# Design review: a minibinder against the tellurite resistance protein TerB

The TerB surface covered by this binder ran along the target's N-terminal helical region, where phenylalanine, alanine, valine and methionine side chains lay among lysines and an arginine. It continued across a cluster of acidic residues to a short loop from later in the chain.

Target sequence: MFGMFKKKARKAVAEVKKMENRDAVEATVWGAYAIAYADGTCDAKEIAVLEKTISALPAFSPFAGEVAQMSSNIRARYEASPRSANAQAYRELSDVAGTSDAVDVLCLCLDIADQDGIGEEEEVTLKKIAQSLQLSLDQYL

Starting design, a helical minibinder of 64 residues: NISYMIKYLLKIILKVEDGDEKILKKALKQARFLKRYGKPSPENRRKLDIIEKLLIDFLEEIKQ

Predicted complex (target, then binder):
């Protein structure tokens, strides 16, 4: 009886951990779009580059089949309402706070933002991302 | 923060020894409290559902 419980418990923990890793991937995609829309708009070429960057991240390879769907859903939210999408982005990021993935999420968002140099509006957005993750941005610049 | 509490509950579940069912009862009460009053995100609700089902199933079996 207890031995079966321990087996089931290890399986449940592994399932939750896989869900936590997926949540961190999705939170990074939310952060990437928030950065891309930092100045209020993002054209089709910028979105295509962003989605190529996201799909190429080695950290996302275990979820490659889901990443395209995540990007499509999040892009649609931003196209409908950048303000509503931003609110959702910071909520999704806050759910990663205090997990072992939080630092990796912030660092990936920084790497994505830094591809073309971090502008003033992107830095404001990155500070909000870090705050949602309960991290200090200046420790990772 | 609900994500921190979920991590704590998983730690309890992994570390529990045979005969310590009292701590699992506390873990179940905490999971139910978080679901009812913690306003978990859909993602965190799913994690709490997994934890709750595991604990309910075991605690009901040992009552037999």
């Amino acid at each position: 009886m207890f031995g079966m419980f321990k087996k089931k418990a290890r399986k449940a923990v592994a399932e939750v951990k896989k869900m936590e890793n997926r949540d961190a991937v999705e939170a990074t995609v939310w952060g990437a779009y928030a950065i891309a829309y930092a100045d209020g708009t993002c054209d089709a070429k910028e979105i295509a580059v962003l989605e190529k960057t996201i799909s190429a991240l080695p950290a996302f390879s275990p979820f490659a089949g889901e990443v395209a769907q995540m990007s499509s859903n999040i892009r649609a939210r931003y196209e409908a309402s950048p303000r509503s999408a931003n609110a959702q982005a910071y909520r999704e990021l806050s759910d990663v706070a205090g997990t072992s993935d939080a630092v990796d999420v912030l660092c990936l968002c920084l790497d994505i933002a830094d591809q073309d140099g971090i502008g003033e509006e992107e830095e404001v957005t990155l500070k909000k991302i870090a705050q949602s993750l309960q991290l200090s941005l200046d420790q990772y610049l | 923060n609900i994500s921190y509490m979920i991590k704590y509950l998983l730690k309890i579940i992994l570390k529990v020894e045979d005969g310590d069912e009292k701590i699992l009862k506390k873990a179940l009460k905490q999971a139910r409290f978080l679901k009812r009053y913690g306003k978990p995100s859909p993602e965190n609700r799913r994690k709490l559902d997994i934890i709750e089902k595991l604990l309910i199933d075991f605690l009901e079996e040992i009552k037999q």

All structures and outcomes here were predicted by computation, and none was measured. Each variant was made from the current lead, the best design up to that point, and compared with it.

## The target's N-terminal helix

Upon Leu14Trp, in the binder's first helix, the complex was predicted to form far less readily. The leucine had rested against target Arg10 and Val13, with a backbone hydrogen bond to target Lys6. The variant could not be placed reliably on the target, so crowding by the large indole ring was only a plausible explanation.

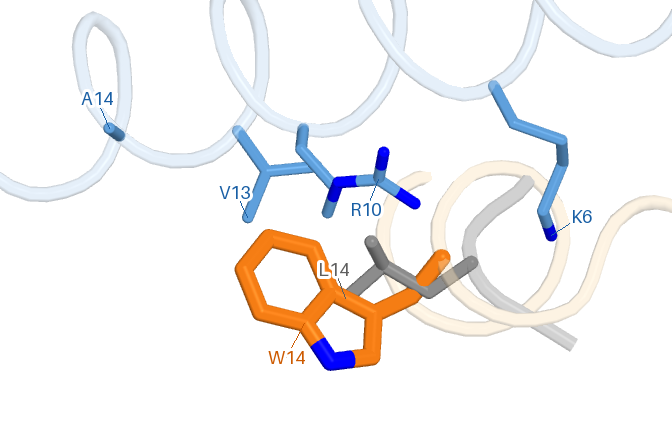
Binder Leu14Trp laid onto the earlier pose, with the old side chain in gray, the new one in orange, and target Lys6, Arg10, Val13 and Ala14 in blue. Only one of the repeated predictions is pictured each time, with dashes for its possible hydrogen bonds; a bond that most other predictions lack is treated as absent in the text.

Leu55Asn, in the binder's third helix, was judged strongly destabilizing for predicted binding. Leu55 had touched target Phe5, and no dependable complex emerged with asparagine. A short polar amide was probably a poor substitute for hydrocarbon beside that ring, and asparagine also tends to weaken helices.

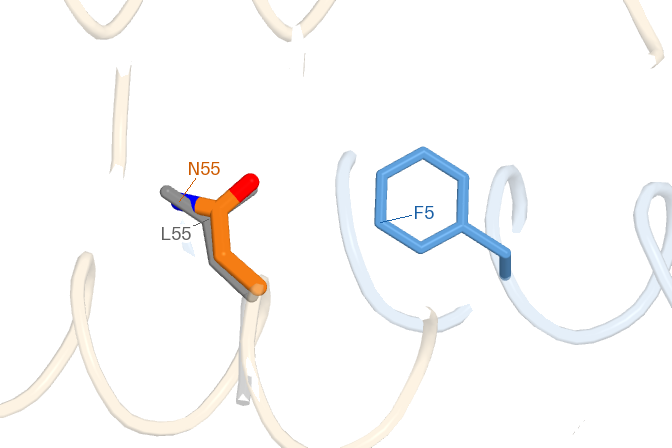
Binder Leu55Asn laid onto the earlier pose, beside target Phe5.

Against the target, Leu54Trp made for a much worse predicted binder. This third-helix leucine had fitted among target Phe5, Lys8 and Ala9. The variant's binding mode was uncertain, but a rigid double ring may have been too bulky to lie so close to the target helix.

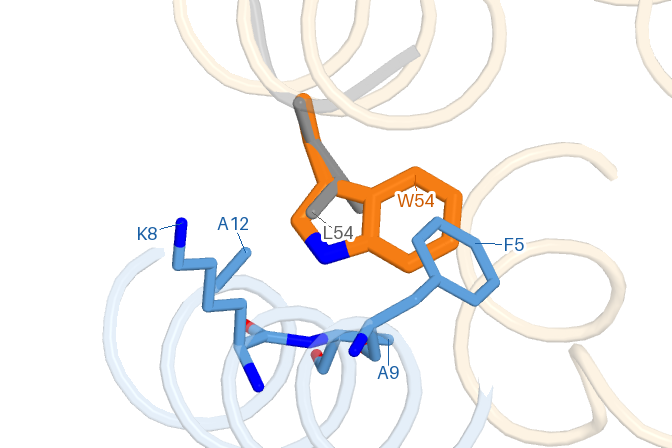
Binder Leu54Trp laid onto the earlier pose, with target Phe5, Lys8, Ala9 and Ala12.

The Leu24Tyr variant was classed as sharply affinity-reducing in the prediction. Leu24 had reached from the binder's second helix to target Phe5. Aromatic rings can pair favorably, but no trustworthy arrangement was found here, suggesting that the space suited leucine's shape better.

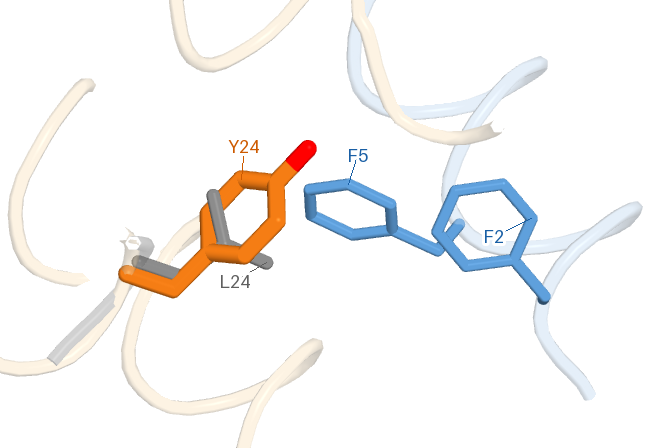
Binder Leu24Tyr laid onto the earlier pose, with target Phe2 and Phe5.

When Leu54Met was evaluated, the modelled binding was far looser than that of the current lead. Leucine's contacts with target Phe5, Lys8 and Ala9 gave way to an ill-defined complex. Because methionine is nonpolar and similar in volume, the position appeared to depend on a branched shape as well as on size.

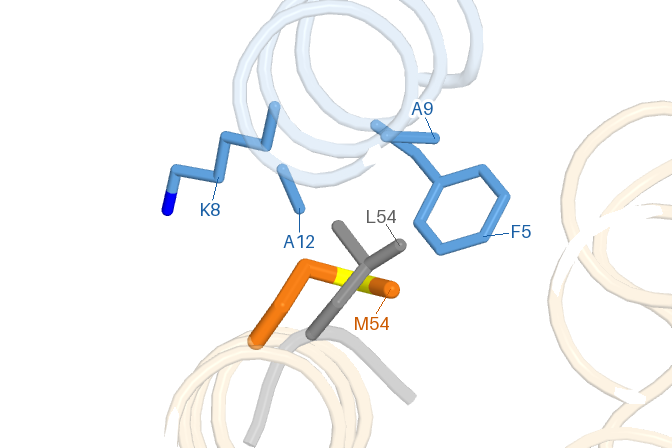
Binder Leu54Met with target Phe5, Lys8, Ala9 and Ala12.

With Leu24Phe, the complex was expected to form much less readily. No reliable geometry replaced the leucine's contact with target Phe5. Phenylalanine lacks tyrosine's hydroxyl, so that polar group alone was unlikely to explain the earlier loss at this position. The starting design remained the current lead.

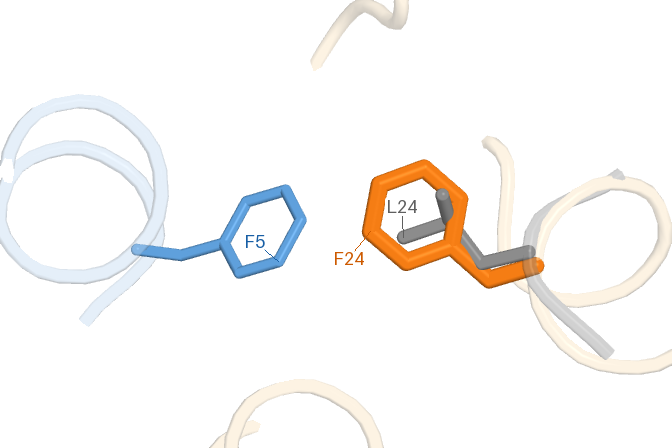
Binder Leu24Phe laid onto the earlier pose, beside target Phe5.

## The target loop around Gly98

For Tyr4Arg, early in the binder's first helix, the computed verdict was stabilizing for binding. The tyrosine had lain against target Ala97 and Gly98, whereas the arginine only grazed Gly98. Elsewhere, binder Asn1 gained a hydrogen bond to the backbone of target Ala97, binder Lys7 met target Glu20, and binder Glu43 no longer sat close to the like charge of target Asp23. The benefit may therefore have come from a small resettling of the interface, more than from any contact by arginine itself. This variant became the current lead.

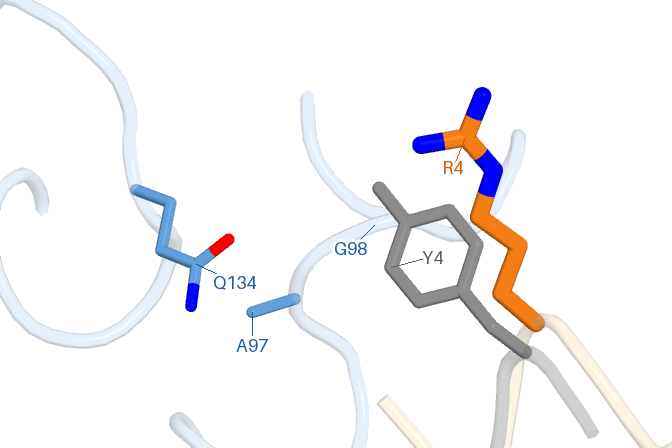
Binder Tyr4Arg with target Ala97, Gly98 and Gln134.

## Around target Phe5

Leu54Phe, added to that lead, made for a far worse binder in the prediction. The leucine's fit against target Phe5, Lys8 and Ala9 was not replaced by any convincing alternative. Together with tryptophan and methionine, this suggested that hydrophobicity alone was insufficient here.

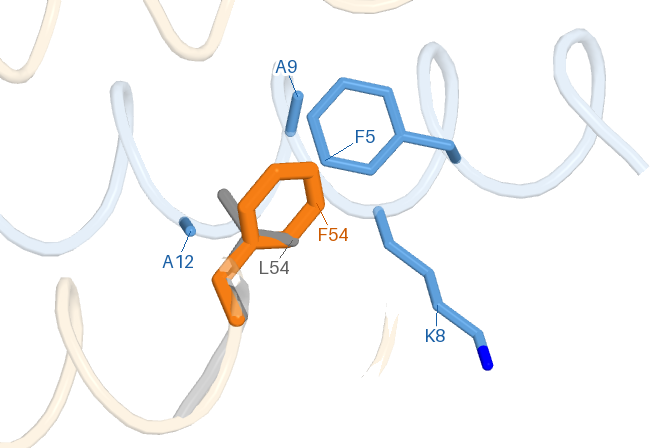
Binder Leu54Phe laid onto the earlier pose, with target Phe5, Lys8, Ala9 and Ala12.

Leu24Tyr, now tried alongside binder Arg4, was classified as greatly reducing predicted affinity. Exchanging the leucine beside target Phe5 again left the binder without a well-defined position. The gain near the target loop evidently did not compensate.

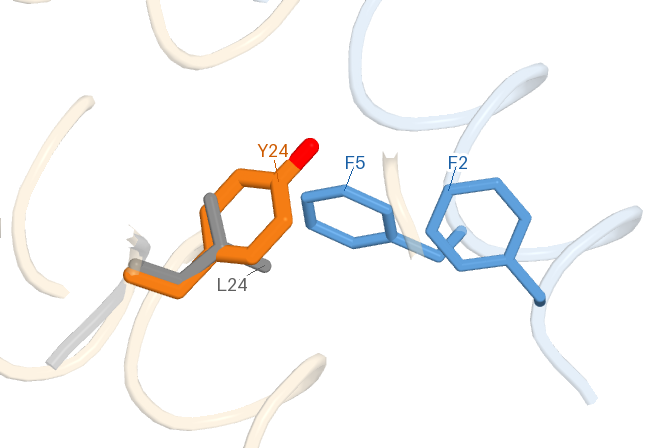
Binder Leu24Tyr overlaid on the earlier pose, near target Phe2 and Phe5.

Next to be evaluated was Leu24Met, which gave a far looser predicted binder than the current lead. Even this flexible nonpolar chain yielded no credible complex in place of the leucine against target Phe5. Leucine may have been needed for that contact, for the packing of the binder's own helices, or for both.

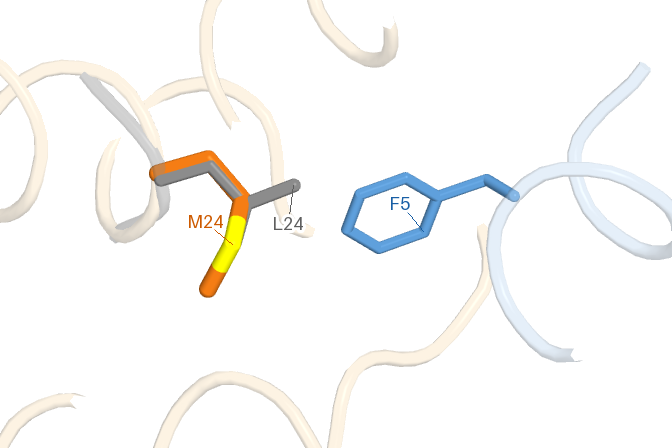
Binder Leu24Met laid onto the earlier pose, beside target Phe5.

## The basic flank near target Lys17

Upon Leu14Glu, the modelled complex formed more readily. Glutamate kept the backbone hydrogen bond to target Lys6 and the contact with Val13, gave up the packing against Arg10, and added a salt bridge to Lys17. A flexible acidic side chain seemed to suit this positively charged flank, offering a charge pair that neither leucine nor tryptophan could make. The current lead became Tyr4Arg+Leu14Glu.

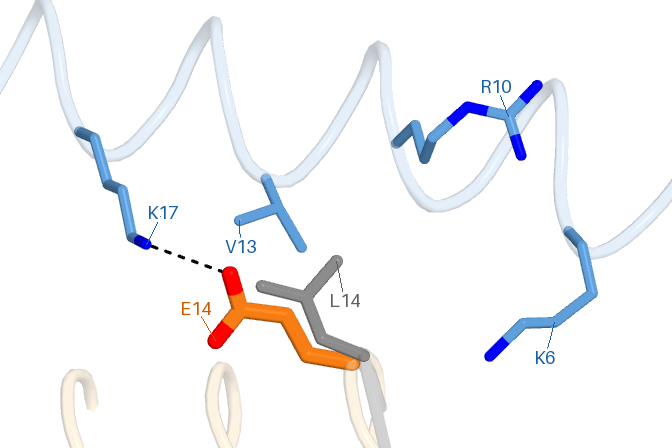
Binder Leu14Glu with target Lys6, Arg10, Val13 and Lys17.

## The acidic cluster and neighboring target Met19

Glu43Val, in the binder's third helix, was predicted to be strongly destabilizing for binding. The glutamate had touched target Asp23 while lying near the like charges of Glu26, Glu92 and Asp95. Valine kept that contact and removed the repulsion, but binder Asn1 lost its hydrogen bond to target Ala97, and binder Ile50 lost touch with target Met19. A nonpolar, beta-branched residue may have suited neither the charged surroundings nor the helix.

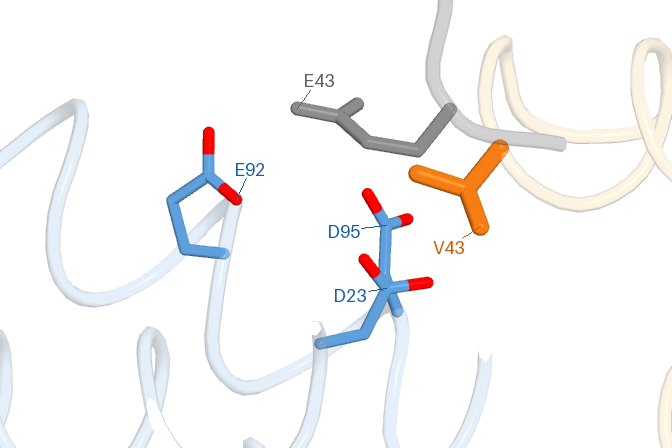
Binder Glu43Val with target Asp23, Glu92 and Asp95.

Against the target, Glu43Lys made for a better predicted binder. Lysine lay against target Asp23 and Glu92 and formed salt bridges with Glu26 and Glu92, both like-charged neighbors of the old glutamate. Given the valine result, the gain probably came from supplying a complementary charge, since merely removing the negative one had not helped. The mutation joined the current lead.

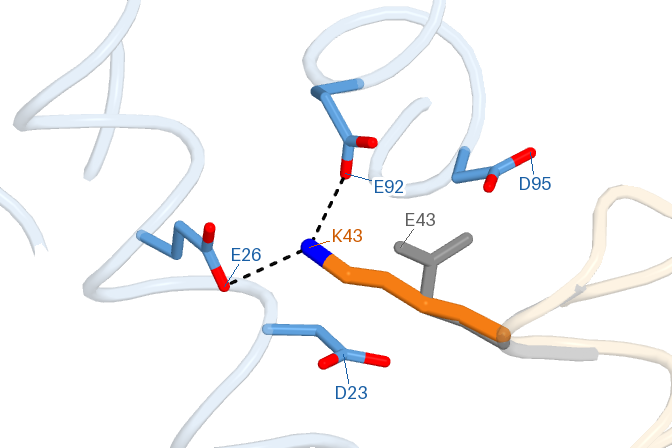
Binder Glu43Lys with target Asp23, Glu26, Glu92 and Asp95.

Arg46Gln, a turn further along the same helix, was classed as about neutral for computed affinity. Both side chains only brushed target Met19, which suggested a peripheral role. Binder Lys43 lost its packing against target Glu92 at no evident cost, and the mutation was not carried forward.

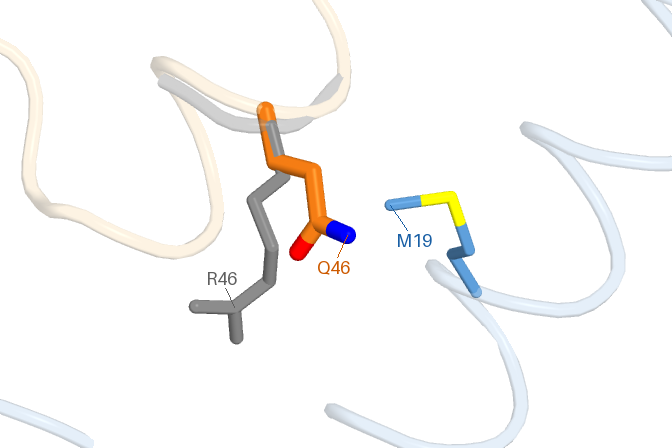
Binder Arg46Gln beside target Met19.

## The two ends of the interface

Evaluation of Ser3Asn, in the binder's first helix, gave a looser predicted binder than the current lead. Serine had formed a hydrogen bond to the backbone of target Asp95. Asparagine retained it, added another to the backbone of target Ala97 and touched Thr99. Binder Asn1 also gained a hydrogen bond to target Gln134, and binder Lys43 a salt bridge to target Asp23. However, binder Lys7 lost its salt bridge to target Glu20 and its packing against Glu20 and Thr99. Those losses may have outweighed the additions, and serine was retained.

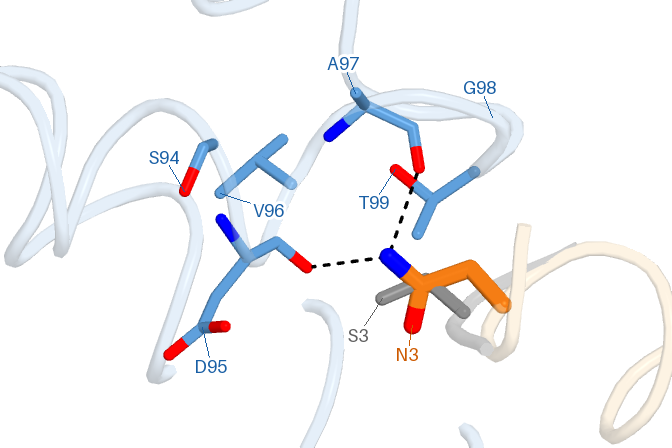
Binder Ser3Asn with target Ser94, Asp95, Val96, Ala97, Gly98 and Thr99.

Upon Asp18Glu, in the loop after the binder's first helix, the complex was expected to form about as readily as before. Either residue leaned on target Phe2 and carried the same charge, so the extra methylene appeared to add little. The current lead was unchanged.

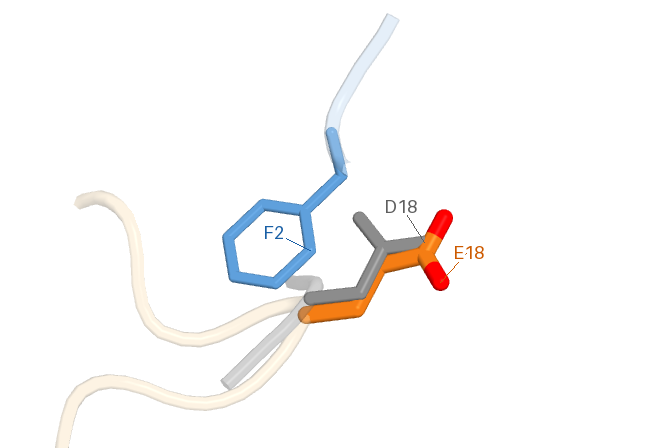
Binder Asp18Glu beside target Phe2.

## The middle of the target helix

The predicted verdict on Leu10His, in the binder's first helix, was severely destabilizing for binding. Leucine had covered target Val13 and Val16, whereas histidine met Val16, Met19 and Glu20 and formed a hydrogen bond with Glu20. Binder Glu61 gained a salt bridge to target Lys8, but binder Ile13 lost contact with target Ala9 and Val13, and binder Glu14 lost its backbone hydrogen bond to target Lys6. The polar ring seemed to have shifted the first helix away from its nonpolar seat, and the leucine stayed.

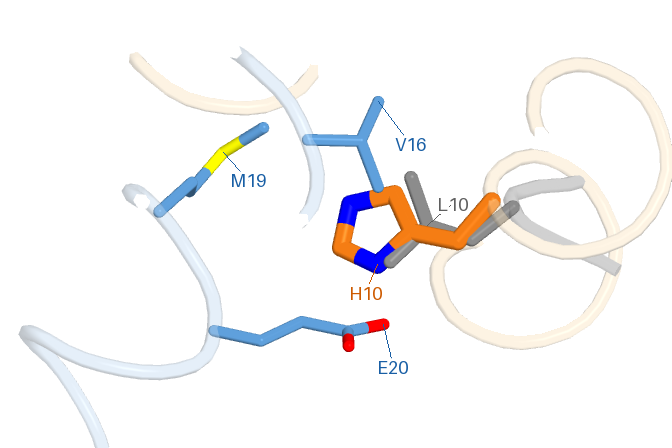
Binder Leu10His with target Val16, Met19 and Glu20, the old binder laid onto the new pose.

Arg46Leu made for an essentially unchanged binder in the prediction. Like arginine and glutamine, leucine scarcely reached target Met19, so a nonpolar side chain apparently had little to bury itself against. It was not adopted.

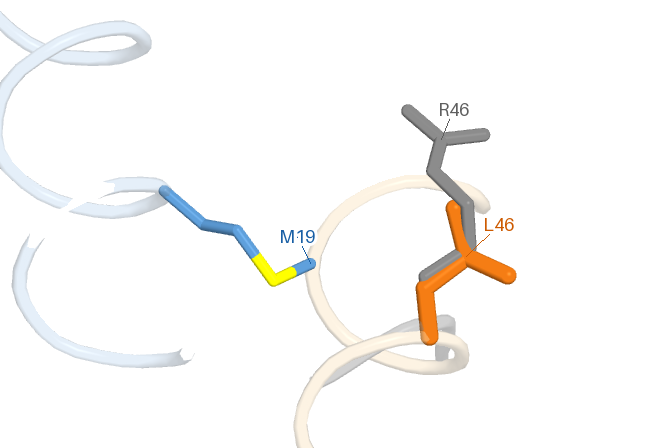
Binder Arg46Leu beside target Met19.

## The binder's N-terminus

The Asn1Ser variant was classified as roughly neutral for predicted affinity. Serine made a hydrogen bond to the backbone of target Ala97, as asparagine had, so either small polar residue seemed adequate. The current lead kept its asparagine.

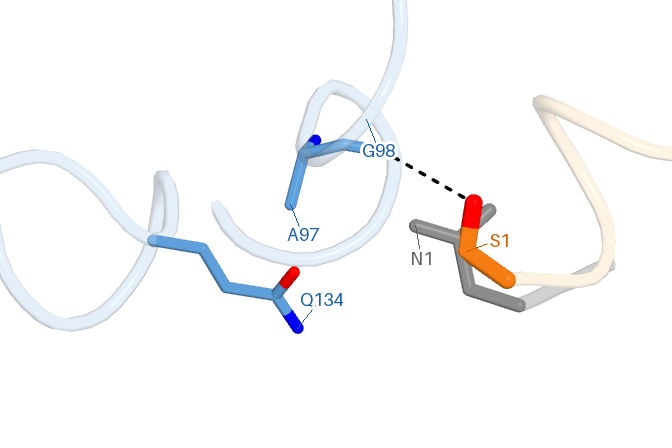
Binder Asn1Ser with target Ala97, Gly98 and Gln134.

## The whole interface

The best design overall was Tyr4Arg+Leu14Glu+Glu43Lys. It was predicted to be a far better binder than the starting design, and its interface was modelled with confidence.

Final sequence: NISRMIKYLLKIIEKVEDGDEKILKKALKQARFLKRYGKPSPKNRRKLDIIEKLLIDFLEEIKQ

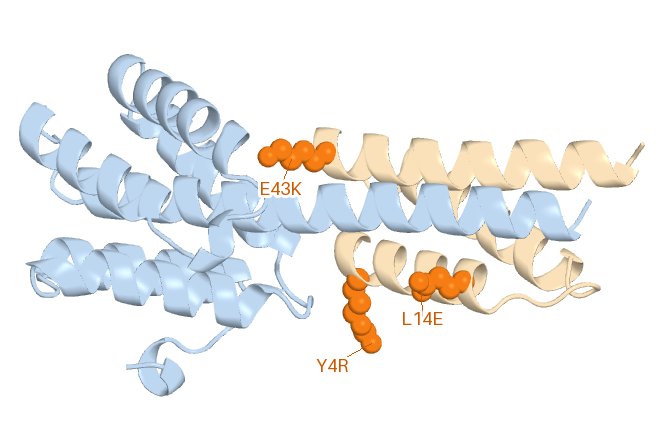
The final complex, with the target in pale blue, the binder in pale orange, and the side chains of Tyr4Arg+Leu14Glu+Glu43Lys as orange spheres.

The predictions favored a closely fitted nonpolar face along the target helix, with binder Leu24 and Leu54 against target Phe5 and binder Leu10 over target Val13 and Val16. Leucine was also preferred to asparagine at binder position 55, although it was no longer among the final contacts. Binder Ile13, Val16, Ile50, Phe58 and Ile62 extended this face but were never varied.

Around that face, the predictions favored complementary charges: binder Glu14 facing target Lys17, and binder Lys43 facing target Glu26 and Glu92. Binder Lys7 and Lys47, also never varied, paired with target Glu20 and Asp23, respectively. Near the target loop, the binder fared better with serine than asparagine at position 3, and with arginine than tyrosine at position 4. Binder positions 1, 18 and 46 tolerated the mutations tried.

The changes to avoid in the binder, according to the predictions, were aromatic residues or methionine at positions 24 and 54, tryptophan at 14, histidine at 10, asparagine at 55 and valine at 43. Extra hydrogen bonds were not favored when they came at the expense of existing packing and charge pairs.